Nanobody design against a RelE/ParE family toxin

The starting design is a 121-residue nanobody (VHH) that sits with all three CDR loops against a helical face of its target, a type II toxin-antitoxin system RelE/ParE family toxin from Gammaproteobacteria. The target sequence may cover just one domain of the protein. All structures and outcomes here are computed predictions, not laboratory measurements.

Target: MSYFFHPAAEAEYLESIAYYESKRPGLGATYLGEFERAMEAICESPHRNPVERRPDVRRMRMKRFPFTVLYREKANIVQVLAVAHNRRRPQYWLGRL

Starting design: QVQLQESGGGLVQAGGSLRLSCAASGTELLIIRMGWYRQAPGKEREFVAAISISGRTNYADSVKGRFTISRDNAKNTVYLQMNSLKPEDTAVYYCAVRPLPVDSATSPPYWGQGTQVTVSS

A model of the two together, with the target as the first chain:
Amino acid sequence: MSYFFHPAAEAEYLESIAYYESKRPGLGATYLGEFERAMEAICESPHRNPVERRPDVRRMRMKRFPFTVLYREKANIVQVLAVAHNRRRPQYWLGRL
Amino acid sequence: QVQLQESGGGLVQAGGSLRLSCAASGTELLIIRMGWYRQAPGKEREFVAAISISGRTNYADSVKGRFTISRDNAKNTVYLQMNSLKPEDTAVYYCAVRPLPVDSATSPPYWGQGTQVTVSS
Repeated sequence: MSYFFHPAAEAEYLESIAYYESKRPGLGATYLGEFERAMEAICESPHRNPVERRPDVRRMRMKRFPFTVLYREKANIVQVLAVAHNRRRPQYWLGRL
Repeated sequence: QVQLQESGGGLVQAGGSLRLSCAASGTELLIIRMGWYRQAPGKEREFVAAISISGRTNYADSVKGRFTISRDNAKNTVYLQMNSLKPEDTAVYYCAVRPLPVDSATSPPYWGQGTQVTVSS
């Protein structure tokens, strides 16, 4: 199964990579790798993870980094709605639905 | 400006192999994705393969099992090993790279000039 980003989610993802790379060379690449691992798990079993918002928004926490991927599956493709720092206001991404 | 130098194209018989290379220079930015696209005469440019800086790969169905993408992060160079080549693989192959955008999430990829691959029957 494939995935794509909401534009605002892609912006968050790229900003986080840049942020971590600015803190230590290679840390941005590590962040990217953990995101790709999370997406691999999501795309393998998109309905396994807990529902964040009814009926179809689900969440998966990234390993090693304090981020959660918010997504929904529709028409056999996964849409990434947010790559959210865990301390962000809950459901700040509602306008992306 | 990112500069891309492709090499390794040419003429080969069906069933043969070629190895493409693309070196990126002219930037200090992290190159988060590198890949290959191809365009045959009269057709749209199509995705072939991509590799992220973490080493994760993605392939078009038409090349899975025959083509292998790899990259050398220290040299900012991406490779495409093409085995078991078929006449339908004949195309101009384009390198594409995506550096980490500092100020824009929508920056387009940088494209190489392309290298011709011709597979004779």

Numbering runs sequentially along each chain and follows no antibody scheme. In CDR1, L30 rests against target E21 and I32 against target L32. In CDR2, I53 lies on target A29 and L32, while S52 and S54 hydrogen-bond to target E36. Nearby, R56 leans on that glutamate and forms a salt bridge with target E40. From CDR3, L100 covers target L14, I17 and A18. All changes are to the nanobody, and each design is made from, and compared with, the best design so far.

The first design is I53L/P99A/S107A. I53 touches target A29 and L32, while P99 and S107 in CDR3 have no steady partner on the target. The design ranks higher and becomes the best design so far. L53 meets the same residues as the isoleucine, and neither alanine picks up a contact. Leucine may fit this nonpolar spot better, or the alanines may help CDR3 settle, but their effects cannot be separated.

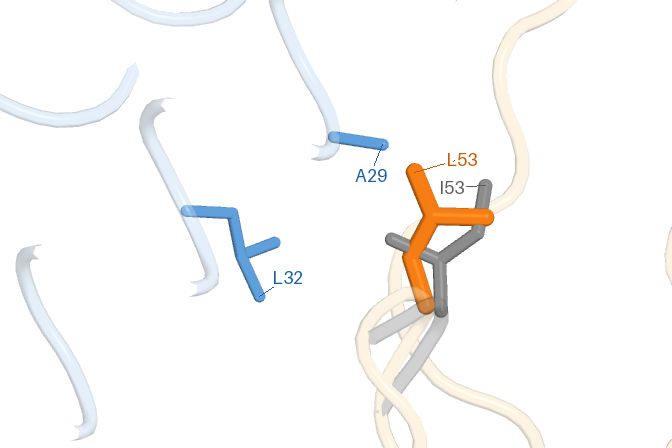
I53L beside target A29 and L32, with the old side chain in gray, the new one in orange and target residues in blue. The close-ups each come from a single predicted structure, whose polar contacts are dashed; the description keeps to bonds found in a majority of the models.

L30K replaces the CDR1 leucine that rests against target E21. This is predicted to impair binding severely, and the nanobody can no longer be placed reliably on the target. A lysine beside a glutamate looks attractive, but a side chain can also lie along a glutamate's carbon stem. The leucine probably supplies a compact nonpolar surface that a flexible, charged lysine cannot replace.

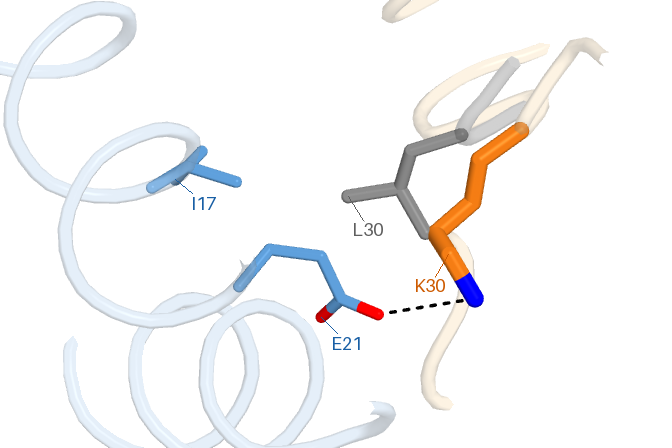
L30K with target I17 and E21.

R33I/P108S/P109D changes an arginine in CDR1 and two prolines in CDR3, none in steady contact with the target. The design ranks far lower. The new residues make no lasting contacts either, and L100 loses touch with target I17. The harm may be indirect, through altered loop shape or through a more negative nanobody facing a glutamate-rich surface.

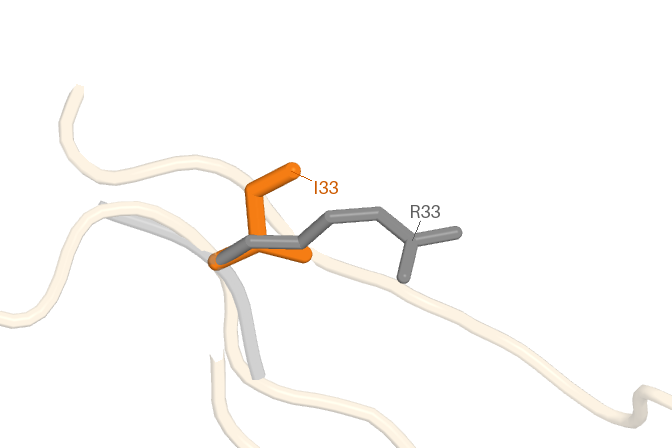
R33I, with no target residue close enough to be drawn.

In L30N/V102K/A105G, the leucine against target E21 changes along with two CDR3 residues that have no regular target contact. Predicted binding is much weaker, and no dependable pose emerges. Losing the nonpolar side chain at 30 could be enough, given L30K, though the new charge at 102 and a more flexible backbone at 105 may contribute.

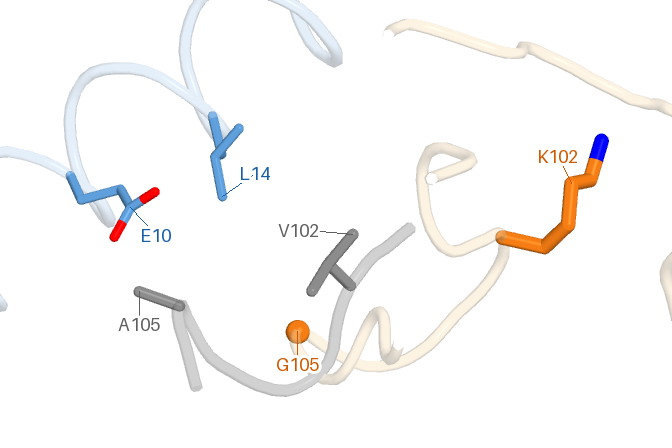
A105G and V102K near target E10 and L14, with the variant laid onto the earlier design's pose.

I32N/S52R/A105Y touches all three loops. I32 lies against target L32, S52 hydrogen-bonds to target E36, and A105 has no steady partner. The result ranks far below the best design so far, with the nanobody's position left uncertain. Asparagine is a poor match for a leucine surface, and arginine, despite its complementary charge, may be too long for a spot where serine already reaches the glutamate. Any of the three changes could be responsible.

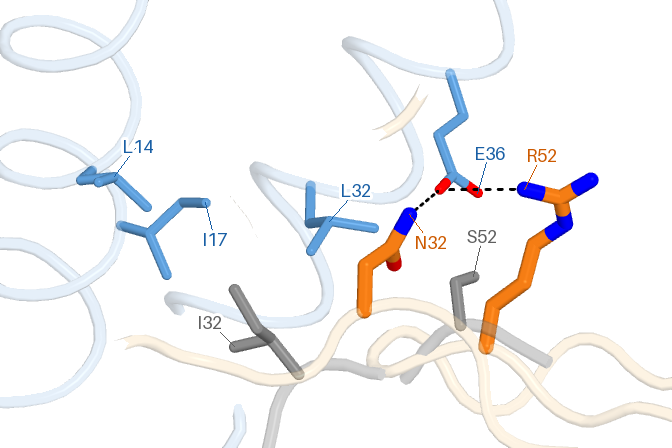
I32N and S52R with target L14, I17, L32 and E36.

I32L swaps the isoleucine that meets target L32 for its isomer. The ranking is essentially unchanged, so I32 stays. The new leucine makes the same contact, which suggests that this position accepts a medium-sized aliphatic side chain with either branching pattern.

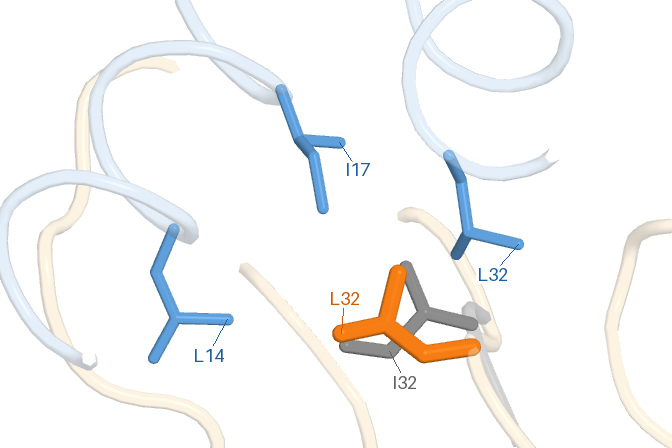
I32L with target L14, I17 and L32.

S52Y/L53W/L100Y places aromatic rings at three interface positions. In the best design so far, S52 bonds to target E36, L53 touches target A29 and L32, and L100 sits on target I17 and A18. The changes are predicted to impair binding greatly, and the model finds no convincing arrangement of the complex. The existing side chains lie close against helices, so the rings may simply lack room.

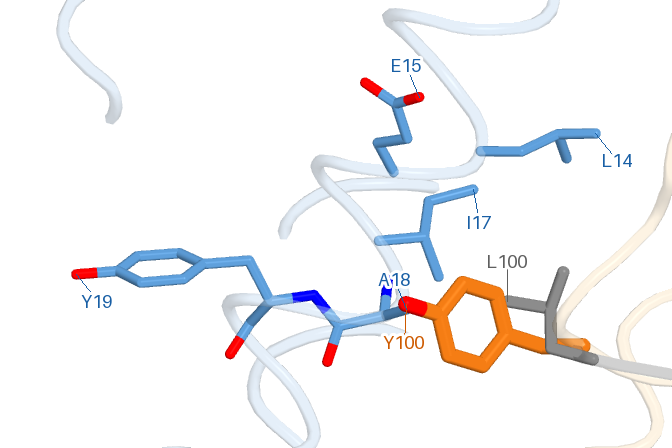
L100Y near target L14, E15, I17, A18 and Y19, with the variant laid onto the earlier design's pose.

S52T/L53P/R98G alters the serine bonded to target E36, the leucine on target A29 and L32, and a CDR3 arginine that forms a salt bridge with target E10 in the best design so far. It ranks much lower and has no trustworthy pose. Glycine cannot make the salt bridge, proline may distort CDR2, and threonine keeps a hydroxyl but adds a methyl group beside it. The damage cannot be assigned to one of them.

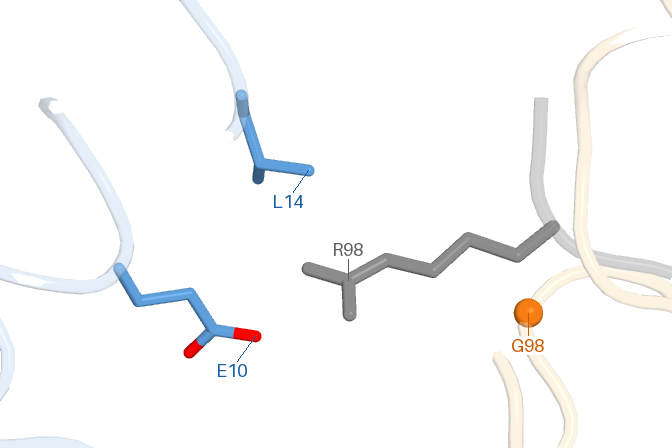
R98G near target E10 and L14, with the variant laid onto the earlier design's pose.

V102I adds one carbon to a CDR3 residue that has no steady target contact. It is predicted to improve binding and is carried forward. I102 has no steady contact in this design either, so the contacts do not explain the gain. A little more nonpolar bulk near the edge of the interface may help the loop settle.

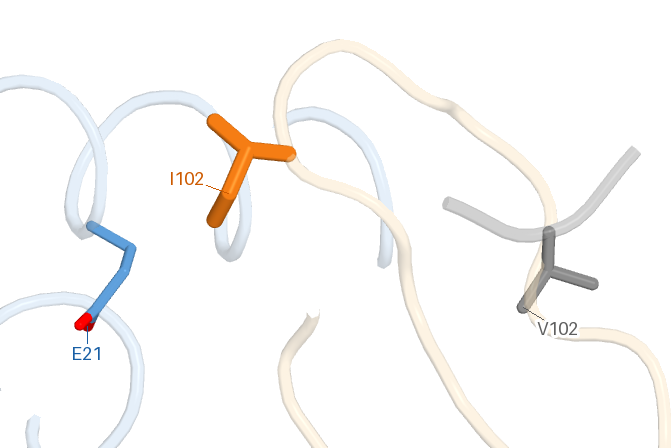
V102I near target E21, with the old binder laid onto the new pose.

L30A/R98Q/I102D changes the leucine on target E21, the arginine paired with target E10 and the newly added isoleucine, which has no fixed partner. The ranking drops steeply, and the binding mode becomes uncertain. Alanine offers far less nonpolar surface at 30, glutamine lacks the charge for a salt bridge, and aspartate brings negative charge toward an acidic face. Each is a plausible cost.

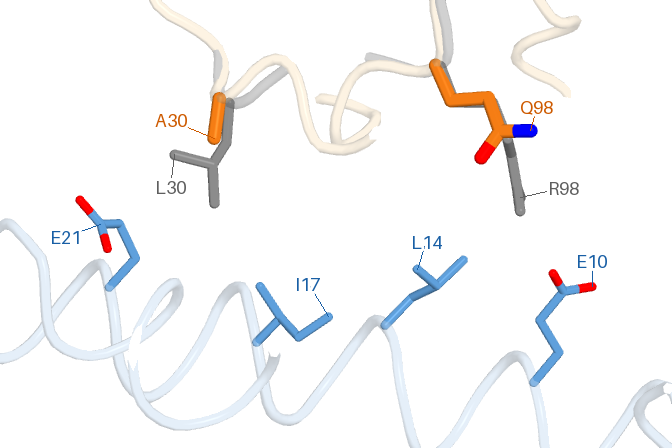
R98Q and L30A near target E10, L14, I17 and E21, with the variant laid onto the earlier design's pose.

S52T/L53F/R98S returns to the residues that engage target E36, target A29 and L32, and target E10, respectively. This combination also ranks far lower, without a well-defined pose. It shares S52T and the loss of R98 with S52T/L53P/R98G, which casts suspicion on those changes. It does not isolate either, and phenylalanine may also crowd position 53.

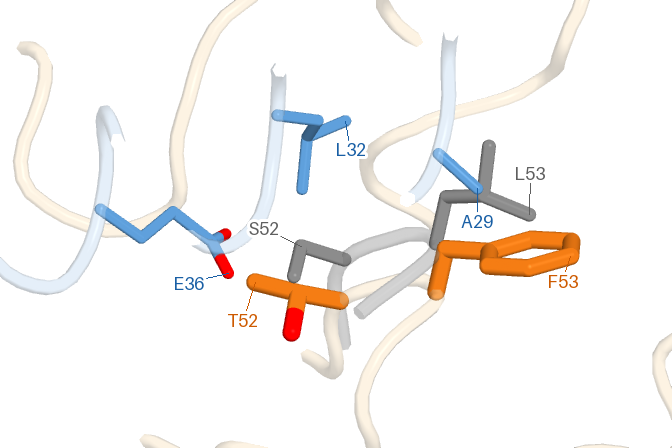
L53F and S52T with target A29, L32 and E36.

R33I is next tried alone, replacing the CDR1 arginine that has no steady target contact. The design ranks lower. The isoleucine makes no contact, and the salt bridge from R56 to target E40, absent in the best design so far, reappears without making up the loss. R33 may support the neighboring loops or provide useful positive charge at a distance. The drop is smaller than for R33I/P108S/P109D, hinting that the proline changes carry a further cost there, although the two backgrounds differ at 102.

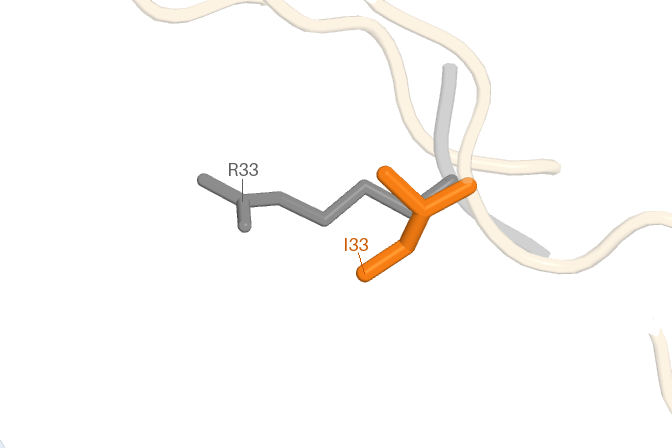
R33I as a single change, with no target residue near enough to be shown.

I32W/L100R/A105N replaces I32 on target L32, L100 on target L14, I17 and A18, and A105, which now touches target E15. A large loss of binding is predicted, and the nanobody has no reliable placement. Arginine would put a charge on a nonpolar patch, while tryptophan is much bulkier than the isoleucine or leucine accepted at 32. Asparagine may also fit poorly at 105.

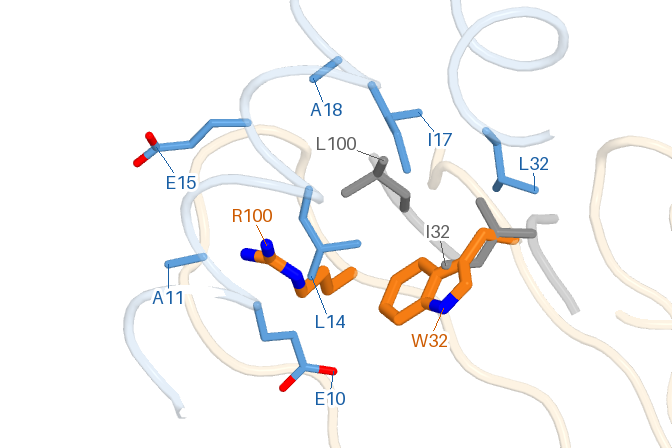
L100R and I32W with target E10, A11, L14, E15, I17, A18 and L32.

L53G/L100I/A105L changes the leucine on target A29 and L32, the leucine on target L14, I17 and A18, and the alanine on target E15. It ranks below the best design so far, and the pose shifts. G53 loses the leucine's contacts, I100 keeps target I17 and A18 but not L14, and L105 only grazes target A18 and S22. L30 gains target G28 and A29, and I32 gains target L14, but R56 leaves target E36 and R98 loses its salt bridge to target E10. The new nonpolar contacts apparently do not repay what the rearrangement gives up.

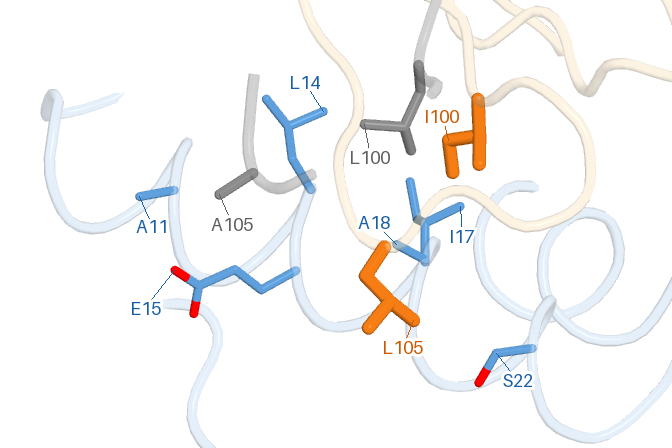
L100I and A105L with target A11, L14, E15, I17, A18 and S22.

S54Q lengthens one of the CDR2 residues that hydrogen-bond to target E36. This single change is predicted to impair binding sharply and leaves the pose unresolved. Glutamine can donate hydrogen bonds too, so polarity alone seems insufficient. Serine's short reach probably lets the loop approach the helix closely with its hydroxyl at the right distance.

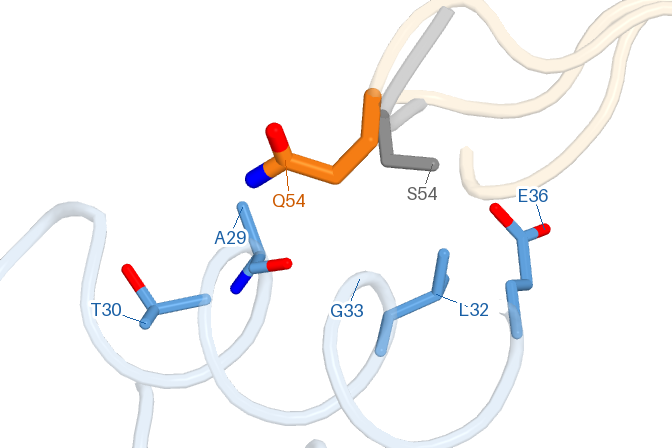
S54Q with target A29, T30, L32, G33 and E36.

N58K/S104T/P108S combines a CDR2 change with two in CDR3. N58 and P108 have no steady target contact, and S104 just brushes target L14, E15 and A18. The design ranks far higher and becomes the best design so far. None of the new residues holds a steady contact, but I102 now rests against target S22. CDR3 may be seated better, and K58 adds positive charge that could suit the acidic face, though no single change can be credited. P108S also appears in the much lower-ranked R33I/P108S/P109D, showing how little a combined result says about each member.

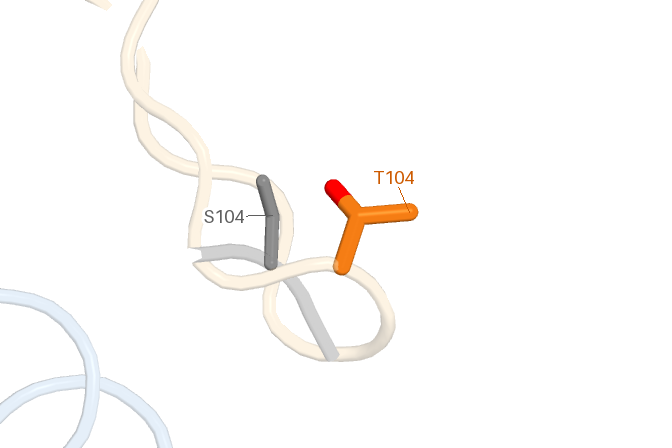
S104T, with no target residue within drawing range.

A105F puts a ring in place of the CDR3 methyl group that touches target E15. The design ranks much lower, even though F105 still meets that glutamate. The contacts do not account for the loss, but the ring may be hard to accommodate between loop and helix. Every other replacement at 105, whether larger or glycine, comes in a lower-ranked combination, consistent with alanine being a good fit.

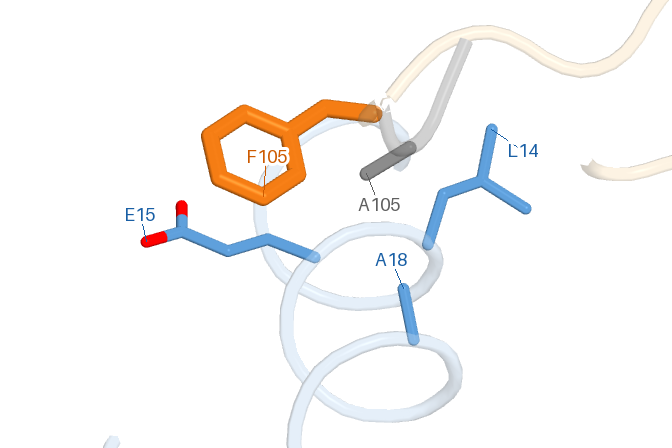
A105F with target L14, E15 and A18.

E28G removes a CDR1 glutamate that has no steady target contact. The change is predicted to improve binding and is kept. G28 makes no contact itself, but over in CDR3, I102 gains target A18. Removing a negative charge may ease repulsion from the target's glutamates, or glycine may let CDR1 relax.

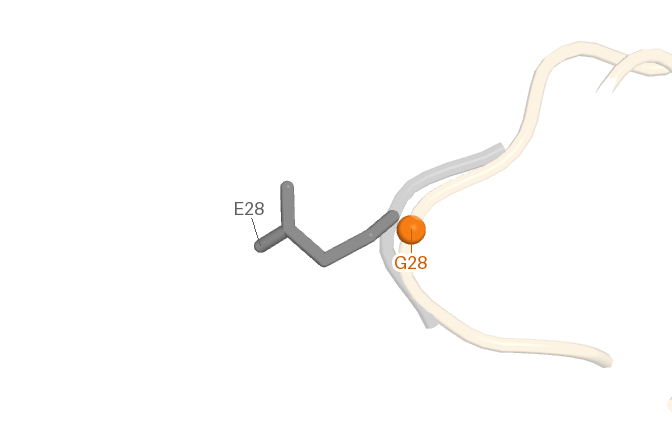
E28G, with no target residue close enough to appear.

The best design overall carries E28G/I53L/N58K/P99A/V102I/S104T/S107A/P108S. It ranks far higher than the starting design, and its interface is predicted with confidence.

Final design: QVQLQESGGGLVQAGGSLRLSCAASGTGLLIIRMGWYRQAPGKEREFVAAISLSGRTKYADSVKGRFTISRDNAKNTVYLQMNSLKPEDTAVYYCAVRALPIDTATASPYWGQGTQVTVSS

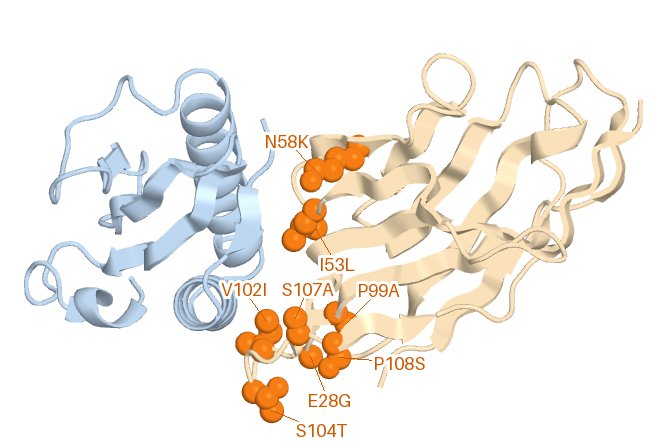
The whole final complex, with the target in pale blue, the nanobody in pale orange and side chains that differ from the start as orange spheres.

Against this target, the predictions favor aliphatic side chains fitted closely to the helices. In the final design, L30 lies on target E21, I32 on target L32, L53 on target A29 and L32, and L100 on target L14 and I17. Leucine serves about as well as isoleucine at 32. CDR3 extends this surface with I102 on target A18, E21 and S22, and with small side chains, A105 on target E15 and A107 on target L14.

For the target's glutamates, the predictions favor short hydroxyl side chains at 52 and 54, both serines bonded to target E36, and arginines at 98 and 56 reaching target E10 and E40. R56 also leans on target E36 and sits near the like charge of target R37. Away from direct contact, keeping R33 and replacing E28 with glycine are favored, consistent with a preference for a more positive nanobody.

The clearest things to avoid, each supported by a single change, are lysine at 30, glutamine at 54, phenylalanine at 105 and isoleucine at 33. Evidence from combined changes also argues, less firmly, against aromatic rings at 32, 52, 53 and 100, charged residues at 100 and 102, and the loss of R98. The predictions favor keeping the close-fitting central contacts and adjusting loop shape and charge around them.